# Binder mutations against a conserved conjugative plasmid protein

The target is a conserved conjugative plasmid protein from Sulfolobus acidocaldarius, and the sequence used here may be one domain of it.

Target sequence: MGMEREFRYNELVFLNQLQTRYQLFTSRVMQGLYAVNQEGIFLAKRGKTAKQRFLGKGGDIVVAEKVADWGEVKSVIVMNVRQENVANRPSLTLNILSPVYKEIGDWRVILKDGREIVIPNVDDPYNKLNYVKTRFNLMF

Starting binder, an 85-residue minibinder: GIIYGPDSDTLDSLAGQRMDIDITEADGEHFLTVTTEENTYVFRISEDAAERLRFDLDLFLQDYDPDDPEEQQDLVDILKDAVDN

A model of the two together, with the target as the first chain:
């Protein structure tokens, strides 16, 4: 696909994770973690931070490979928009867990050559698309 | 039941169990909530710990093997670090 590159995590804007997910969490997180910067769209592979605390090395490094340059993108369509329970917040006053709901949707990225990339489970998908377009000065 | 503020070593007993993990904020306080079939455990954590934990979990869980005892303990250790630091 492409060459793997190292980033500090704050050099990327993550699209579909870095928000709390719940429900049998470990068996459902096989969706691919997508992120963007000025160059384009990346698929994160694995961070080095999972073991760094115990080895005393390496900070917030993400290994990712580019899947598209922004120049290759024809359009991005938000689809499958729904409200999802994305977390359960404790209420010490009521001694219960209260659900947190967010608007979730998928980005269908249509490339100029006809290929498509589907980025699933983007939170706040319309606002996040506007944010990304504005931050990276994208014209599509 | 809901157990508030247990010792982080409590998490060792959860290794290998199916769990839901929530990181939330209310009124400037941050919480790690771990829910198993039997109990819900609520830990107060710092803002910095919450940010690190989101990052660590997003990357750790991409290829997590729930049947590997070493990875089961690695997950628990990630959670304990967030509670203790």
């Amino acid at each position: 696909m492409g060459m793997e590159r190292e980033f500090r995590y704050n050099e990327l804007v993550f699209l579909n994770q870095l928000q709390t997910r719940y429900q049998l969490f470990t068996s459902r997180v096989m969706q691919g973690l997508y992120a963007v910067n000025q160059e384009g769209i990346f698929l994160a592979k694995r961070g080095k931070t999972a073991k760094q605390r115990f080895l005393g090395k390496g900070g917030d490094i993400v290994v990712a490979e580019k899947v598209a340059d922004w120049g290759e993108v024809k359009s991005v369509i938000v689809m499958n928009v729904r409200q999802e329970n994305v977390a359960n917040r404790p209420s010490l006053t009521l001694n219960i867990l209260s659900p947190v709901y967010k608007e979730i949707g998928d980005w269908r990225v249509i490339l100029k050559d006809g290929r498509e990339i589907v980025i699933p489970n983007v939170d706040d998908p319309y606002n996040k698309l506007n944010y990304v377009k504005t931050r990276f000065n994208l014209m599509f | 039941g809901i157990i508030y503020g247990p010792d982080s070593d409590t998490l060792d007993s959860l290794a290998g169990q199916r769990m839901d993990i929530d990181i939330t904020e209310a009124d400037g306080e941050h919480f790690l909530t771990v829910t198993t079939e039997e109990n819900t455990y609520v830990f107060r954590i710092s803002e910095d710990a919450a940010e690190r934990l989101r990052f660590d979990l997003d990357l750790f869980l991409q290829d997590y093997d729930p049947d590997d005892p070493e990875e089961q303990q690695d997950l628990v250790d990630i959670l304990k670090d967030a509670v203790d630091n």

The site on the target includes a strand running from Arg21 to Gln23, a stretch from Ala87 to Leu97, and a surface around Tyr9, Arg46 and Val62. All structures and binding effects described here are inferred by computation, not observed. Each step mutates the binder and is compared with the best design so far, initially the starting sequence.

## The second strand and its surroundings

Step 1 introduces D22Q in the second strand and D81W in the third helix, and predicted binding is weaker. Gln22 retains the aspartate's hydrogen bond to the backbone of target Asn88 and also reaches target Arg21, while Trp81 finds a new partner in target Phe54. Elsewhere, binder Asp58 loses its hydrogen bond to the backbone of target Leu18. The contacts do not clearly account for the decline.

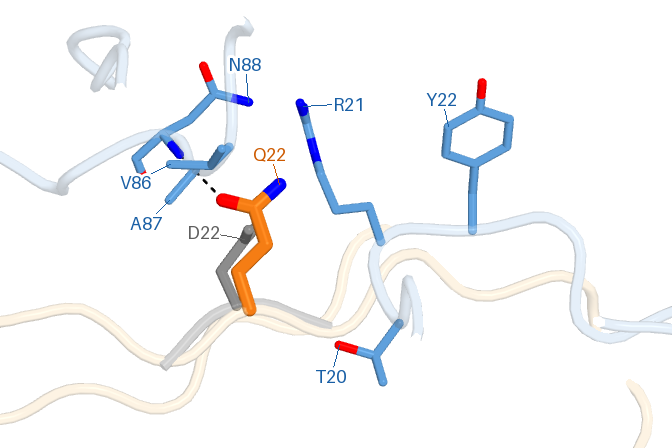
D22Q near target Arg21, Ala87 and Asn88, with the old side chain in gray, the new one in orange and target residues in blue. The close-ups each come from a single predicted structure, whose polar contacts are dashed; the text follows the consensus of the predictions, so the two can differ.

Step 2 pairs the loop mutation Q17L with D20E in the second strand, leaving predicted binding essentially unchanged. Binder Leu17 only grazes target Leu24. The longer acid at position 20 leaves target Gln23, rests against Phe25 and forms a salt bridge with Arg21. An exposed ion pair competes with water, which may limit its value.

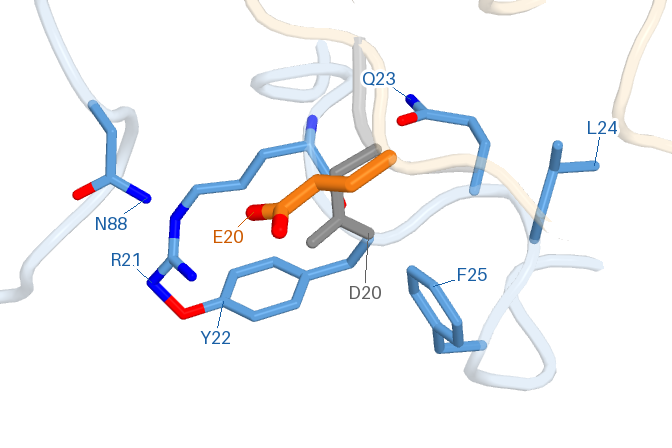
D20E beside target Arg21, Gln23 and Phe25.

In step 3, D20Q and F55M have a positive predicted effect. Binder Gln20 lies against target Arg21 in place of Gln23. In the second helix, Met55 stays on target Tyr9 and exchanges the phenylalanine's contact with Val62 for one with Asp60. A flexible nonpolar chain may fit here more easily than a rigid ring, although either mutation could be responsible. Both are carried forward.

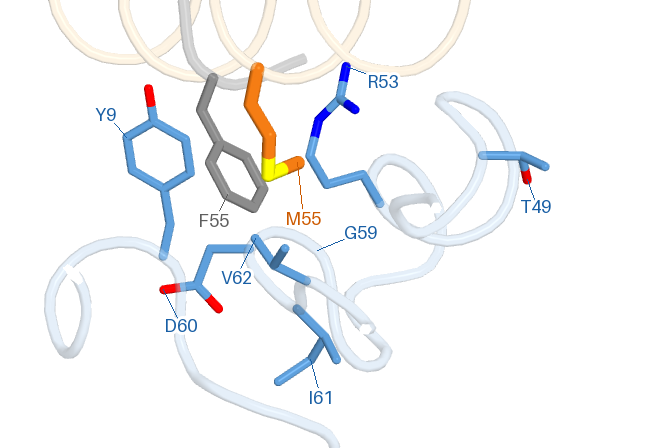
F55M among target Tyr9, Asp60 and Val62.

## The face of the sheet

Step 4, Y4N with F31K, makes predicted binding much weaker, and the variant cannot be placed reliably on the target. Previously, binder Tyr4 in the first strand touched target Leu92 and hydrogen-bonded to Asn95, while binder Phe31 in the third strand covered target Pro90 and Leu92. A small amide and a charged lysine probably cover this nonpolar patch poorly.

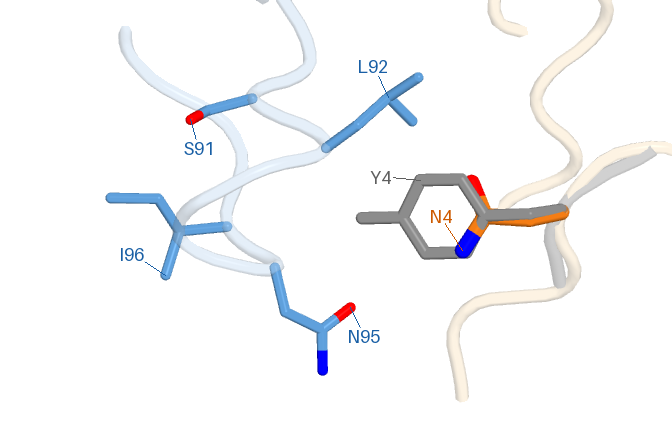
Y4N near target Leu92 and Asn95, with the variant laid onto the earlier design's pose.

## The second strand and second helix

The predicted effect of step 5, which combines D22E, E25M, R52K and L61T, is negative. Binder Glu22 keeps the backbone hydrogen bond to target Asn88 and adds a salt bridge with Arg21. However, Met25 only brushes target Arg89, with which the old residue made a main-chain hydrogen bond. In the helix, Lys52 withdraws from the like-charged target Arg53, and Thr61 meets target Leu24 instead of Leu18. The lost hydrogen bond or the more polar residue at 61 may outweigh the new ion pair.

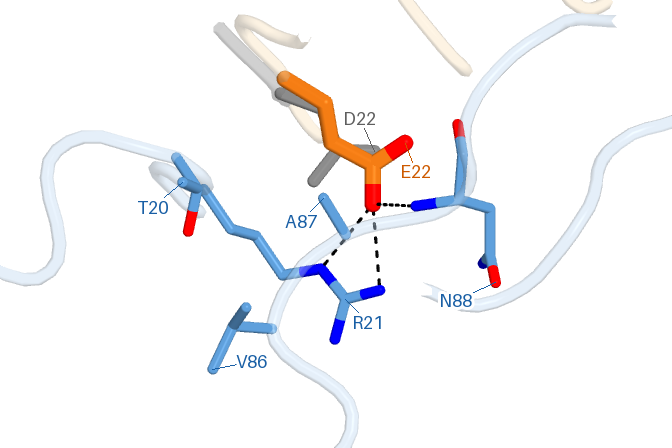
D22E beside target Arg21, Ala87 and Asn88.

Step 6 brings R18Y, D22M, F31M and M55I, and predicted binding weakens sharply. Binder Tyr18, like the arginine, hardly engages target Leu24. The side chain of Met22 cannot replace the hydrogen bond to target Asn88, and Met31 holds target Pro90 but releases Leu92. Ile55 stays on target Tyr9, trading Asp60 for Phe14. Binder Tyr4 and Asp58 also lose hydrogen bonds, so the cost may be spread across the interface.

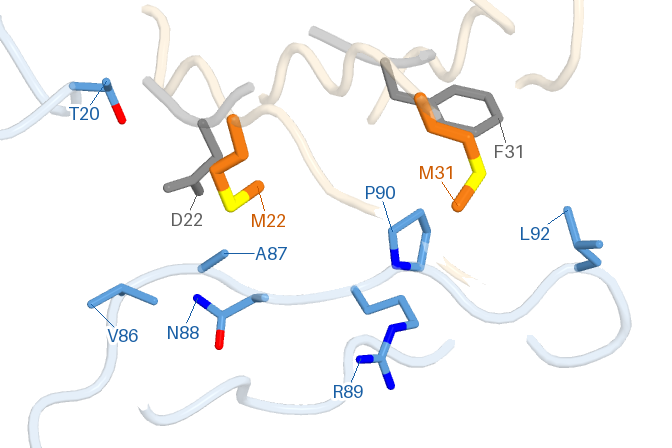
D22M and F31M with target Asn88, Pro90 and Leu92.

With I2F, Q20F, R52K and L61I in step 7, there is no clear change in predicted binding. In the first strand, Phe2 extends the contact with target Ile96 to Asn95 and Leu97. Binder Phe20 moves from target Arg21 to Phe25, Ile61 shifts from target Leu18 to Leu24, and Lys52 again leaves target Arg53. The added nonpolar contact may be offset by losses, including the salt bridge between binder Asp56 and target Arg53.

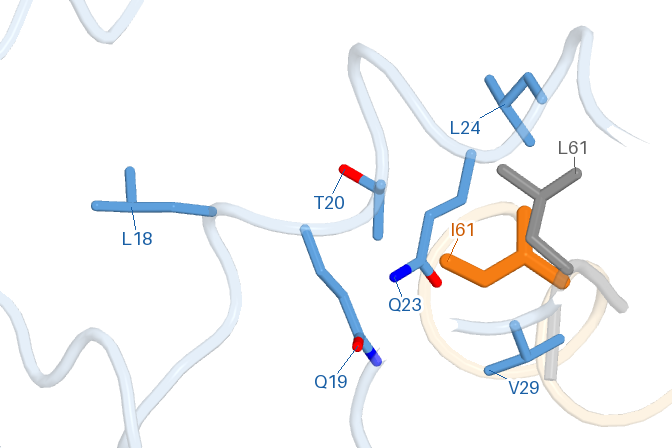
L61I near target Leu18 and Leu24.

Step 8 applies R18L, E29R, M55E and P66Y, with a strongly negative predicted effect. In the binder's loops, Leu18 skims target Leu24 and Phe25, and Tyr66 meets target Phe25 instead of Ser27. Arg29 loses the glutamate's faint contact with target Leu92. Glu55 remains on target Tyr9 but parts from Asp60. Placing an acid near that aspartate, where methionine sat, is a plausible source of the penalty.

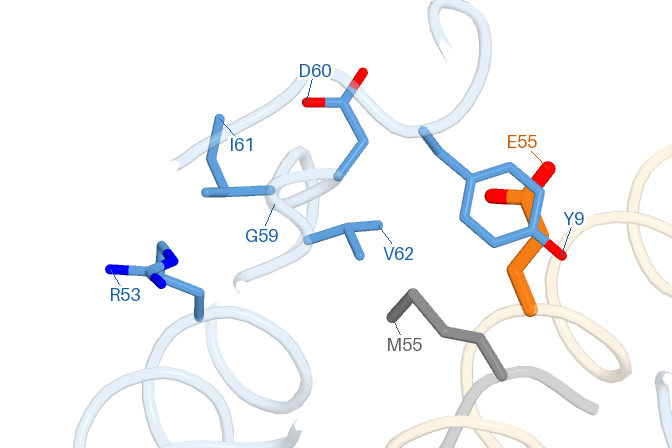
M55E near target Tyr9 and Asp60.

Predicted binding holds about level in step 9, with Q20N and R54E. Binder Asn20 leaves target Arg21 and hydrogen-bonds to the backbone of Gln23. Glu54, replacing an arginine that just reached target Gln17, forms a salt bridge with target Arg21. Binder Asp58 does likewise but loses its hydrogen bond to target Gln17. The polar contacts appear to be rearranged without net benefit.

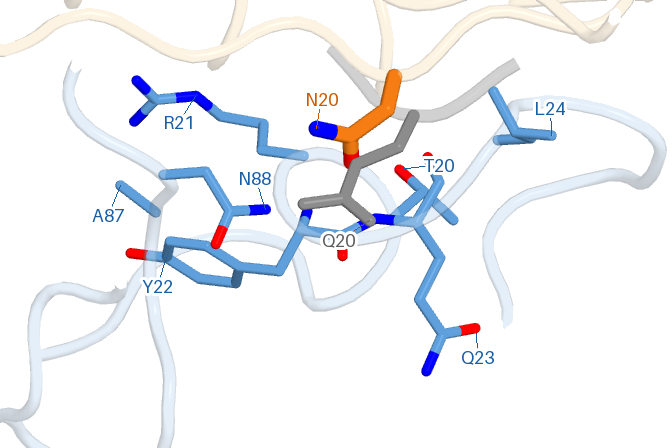
Q20N beside target Arg21 and Gln23.

## The second helix and outer strands

Step 10 makes E29M and L59P, and the predicted effect is negative. Met29 in the third strand sits more closely on target Leu92. In the second helix, Leu59 touched target Arg46, Gly47 and Val62, whereas proline retains only Gly47. Proline also lacks the backbone NH used in helical hydrogen bonding, making it the likelier cause.

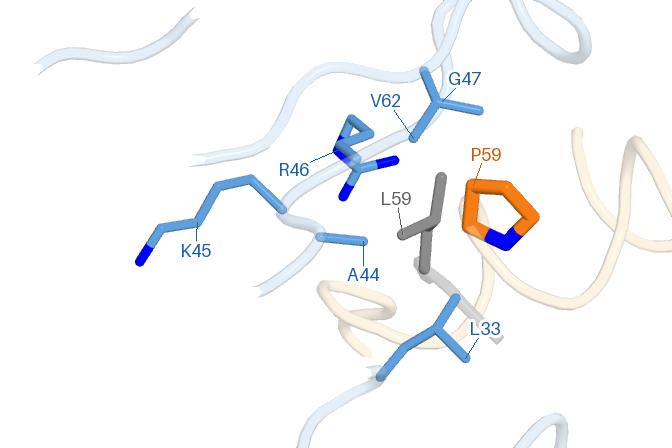
L59P facing target Arg46, Gly47 and Val62.

I2R and D58W, in step 11, give far weaker predicted binding. Binder Arg2 stays against target Ile96 and gains hydrogen bonding to Asn95. Trp58 gives up the aspartate's hydrogen bonds to target Gln17 and the Leu18 backbone, lying instead against Gln19, Gln31 and Leu33. Binder Met55 also parts from target Asp60, so the bulky ring may be displacing the helix.

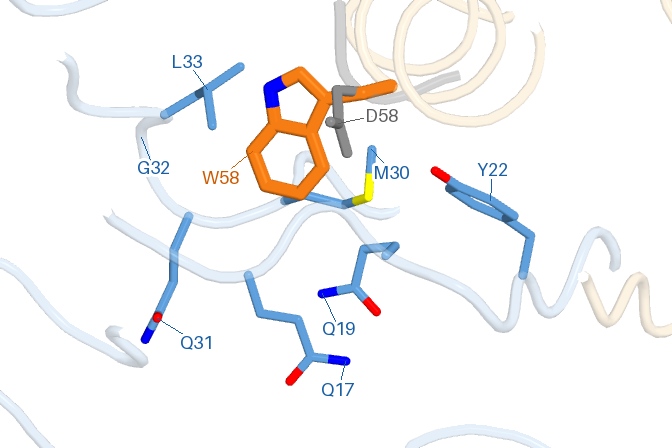
D58W among target Gln17, Gln19, Gln31 and Leu33.

Step 12 introduces R44Q and N85P, and the predicted effect is neutral. Binder Arg44, in the fourth strand, had only a marginal contact with target Leu92, and glutamine has no persistent one. The terminal residue 85 has no lasting target contact in either form. Both positions seem peripheral.

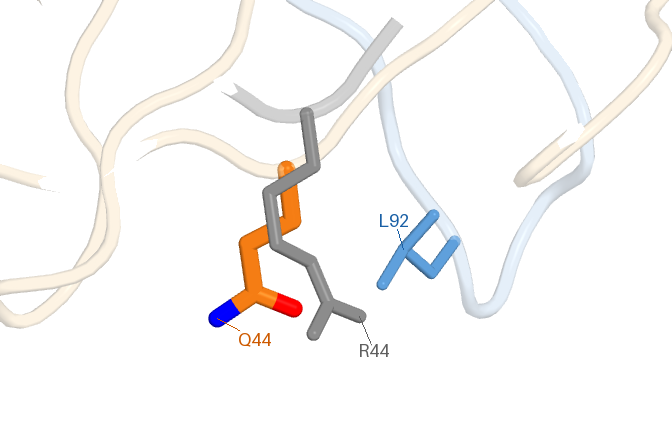
R44Q near target Leu92.

Step 13 combines R52L and D58A, with predicted binding about the same. Binder Leu52 removes a positive charge beside target Arg53 and keeps only slight contact with it. Ala58 loses the aspartate's hydrogen bonds and lightly touches target Gln17, Tyr22 and Leu33. Either those bonds contribute little or relief of the charge repulsion compensates. This suggests that the loss in step 11 owes more to tryptophan's bulk, or to binder Arg2, than to missing hydrogen bonds.

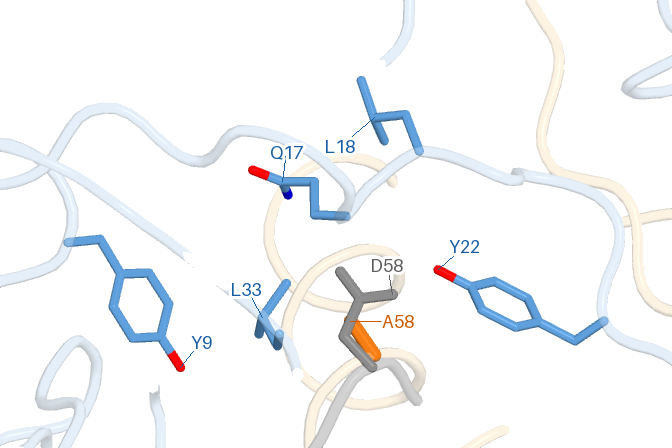
D58A near target Gln17, Leu18, Tyr22 and Leu33.

## The first strand, loops and helices

In step 14, Y4F and P66L make predicted binding stronger. Binder Phe4 still lies against target Leu92 and Asn95, without the tyrosine's hydrogen bond. Together with step 4, this suggests that the ring matters more than the hydroxyl. In the loop, Leu66 adds target Thr26 to the existing contact with Ser27, and binder Ile21 gains contact with target Leu24. The individual contributions are unresolved, and both mutations join the best design so far.

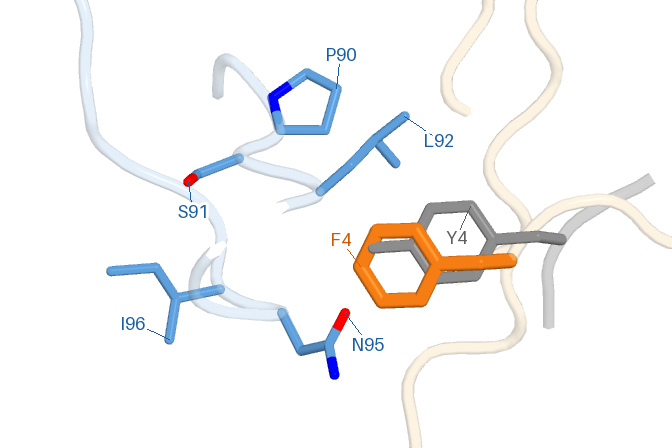
Y4F beside target Leu92 and Asn95.

Step 15 makes R18I, Q62I, Y64F and D74L, and the predicted effect is strongly positive. In the second helix, Ile62 keeps the glutamine's contacts with target Leu33 and Arg46 and adds Ala44 and Lys45. Binder Ile18 rests on target Leu24, giving up the arginine's hydrogen bond to the Phe25 backbone. Phe64 touches target Leu24 more lightly than tyrosine did, and Leu74 abandons a salt bridge with target Lys51. Better nonpolar burial at 62 and 18 is a reasonable explanation, though no mutation is tested alone. All four are retained.

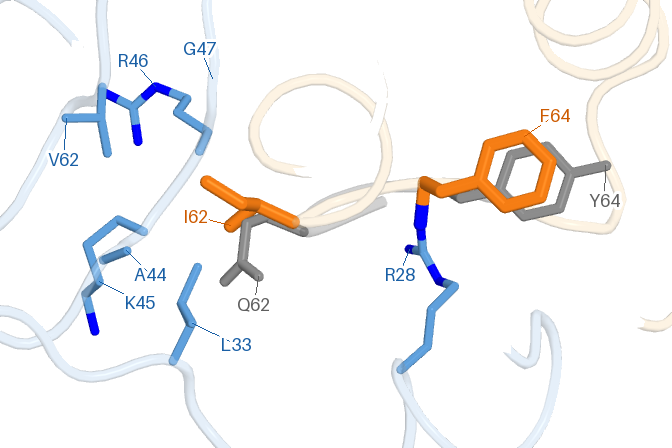
Q62I and Y64F with target Leu33, Ala44, Lys45 and Arg46.

Step 16 applies V42Y, R54L, I62V and E70F, and predicted binding is much weaker, with no dependable model of the complex. Before mutation, binder Val42 in the fourth strand touched target Pro90, Arg54 lay against target Gln19 and made a main-chain hydrogen bond to Tyr22, and Ile62 spanned target Leu33 and Ala44 to Arg46. Binder Glu70 had no stable contact. Crowding by Tyr42 or a gap left by the smaller valine at 62 could contribute, but the cause remains uncertain.

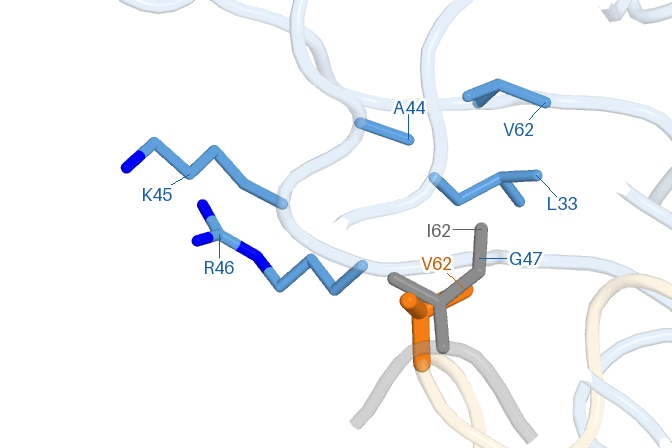
I62V facing target Leu33, Ala44, Lys45 and Arg46.

## The resulting interface

The best design overall comes from step 15 and carries Y4F, R18I, D20Q, F55M, Q62I, Y64F, P66L and D74L. Its predicted binding is far stronger than at the start, and its interface is modelled with confidence.

Final binder: GIIFGPDSDTLDSLAGQIMQIDITEADGEHFLTVTTEENTYVFRISEDAAERLRMDLDLFLIDFDLDDPEEQQLLVDILKDAVDN

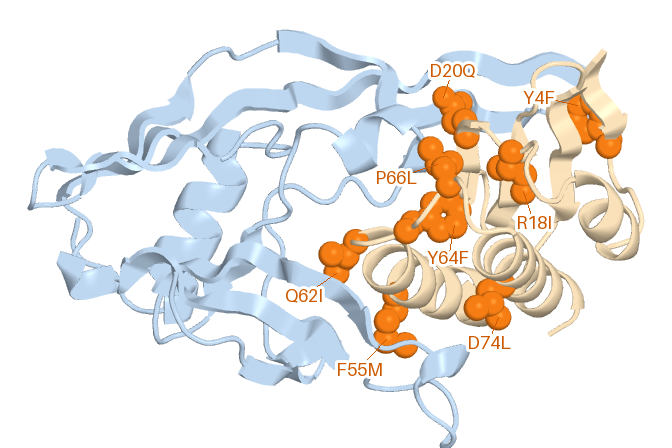
The final complex, with the target in pale blue, the binder in pale orange and side chains that differ from the start as orange spheres.

The predictions favor a binder that pairs its second strand with the target's backbone: binder Met19, Ile21 and Ile23 hydrogen-bond to target Leu24, Tyr22 and Thr20, respectively. Alongside, they favor aspartate at binder position 22, bonded to target Asn88 and Arg21, although its replacements all came with other mutations. Position 20 appears more tolerant.

Nonpolar side chains are favored on either side of this strand. Aromatic rings at binder positions 4 and 31, with valine at 42, cover target Pro90 and Leu92. Binder Met55 and Leu59 meet the surface around target Tyr9, Ile62 fits between target Leu33 and Arg46, and Ile18, Leu61 and Leu66 gather around target Leu24.

The predictions argue against losing the rings at binder positions 4 and 31, or introducing an acid at 55, proline at 59 or a bulky ring at 58, each judged in combination with other changes. Variants with added salt bridges to target Arg21 show no predicted gain, whereas the largest gain accompanies closer nonpolar fit.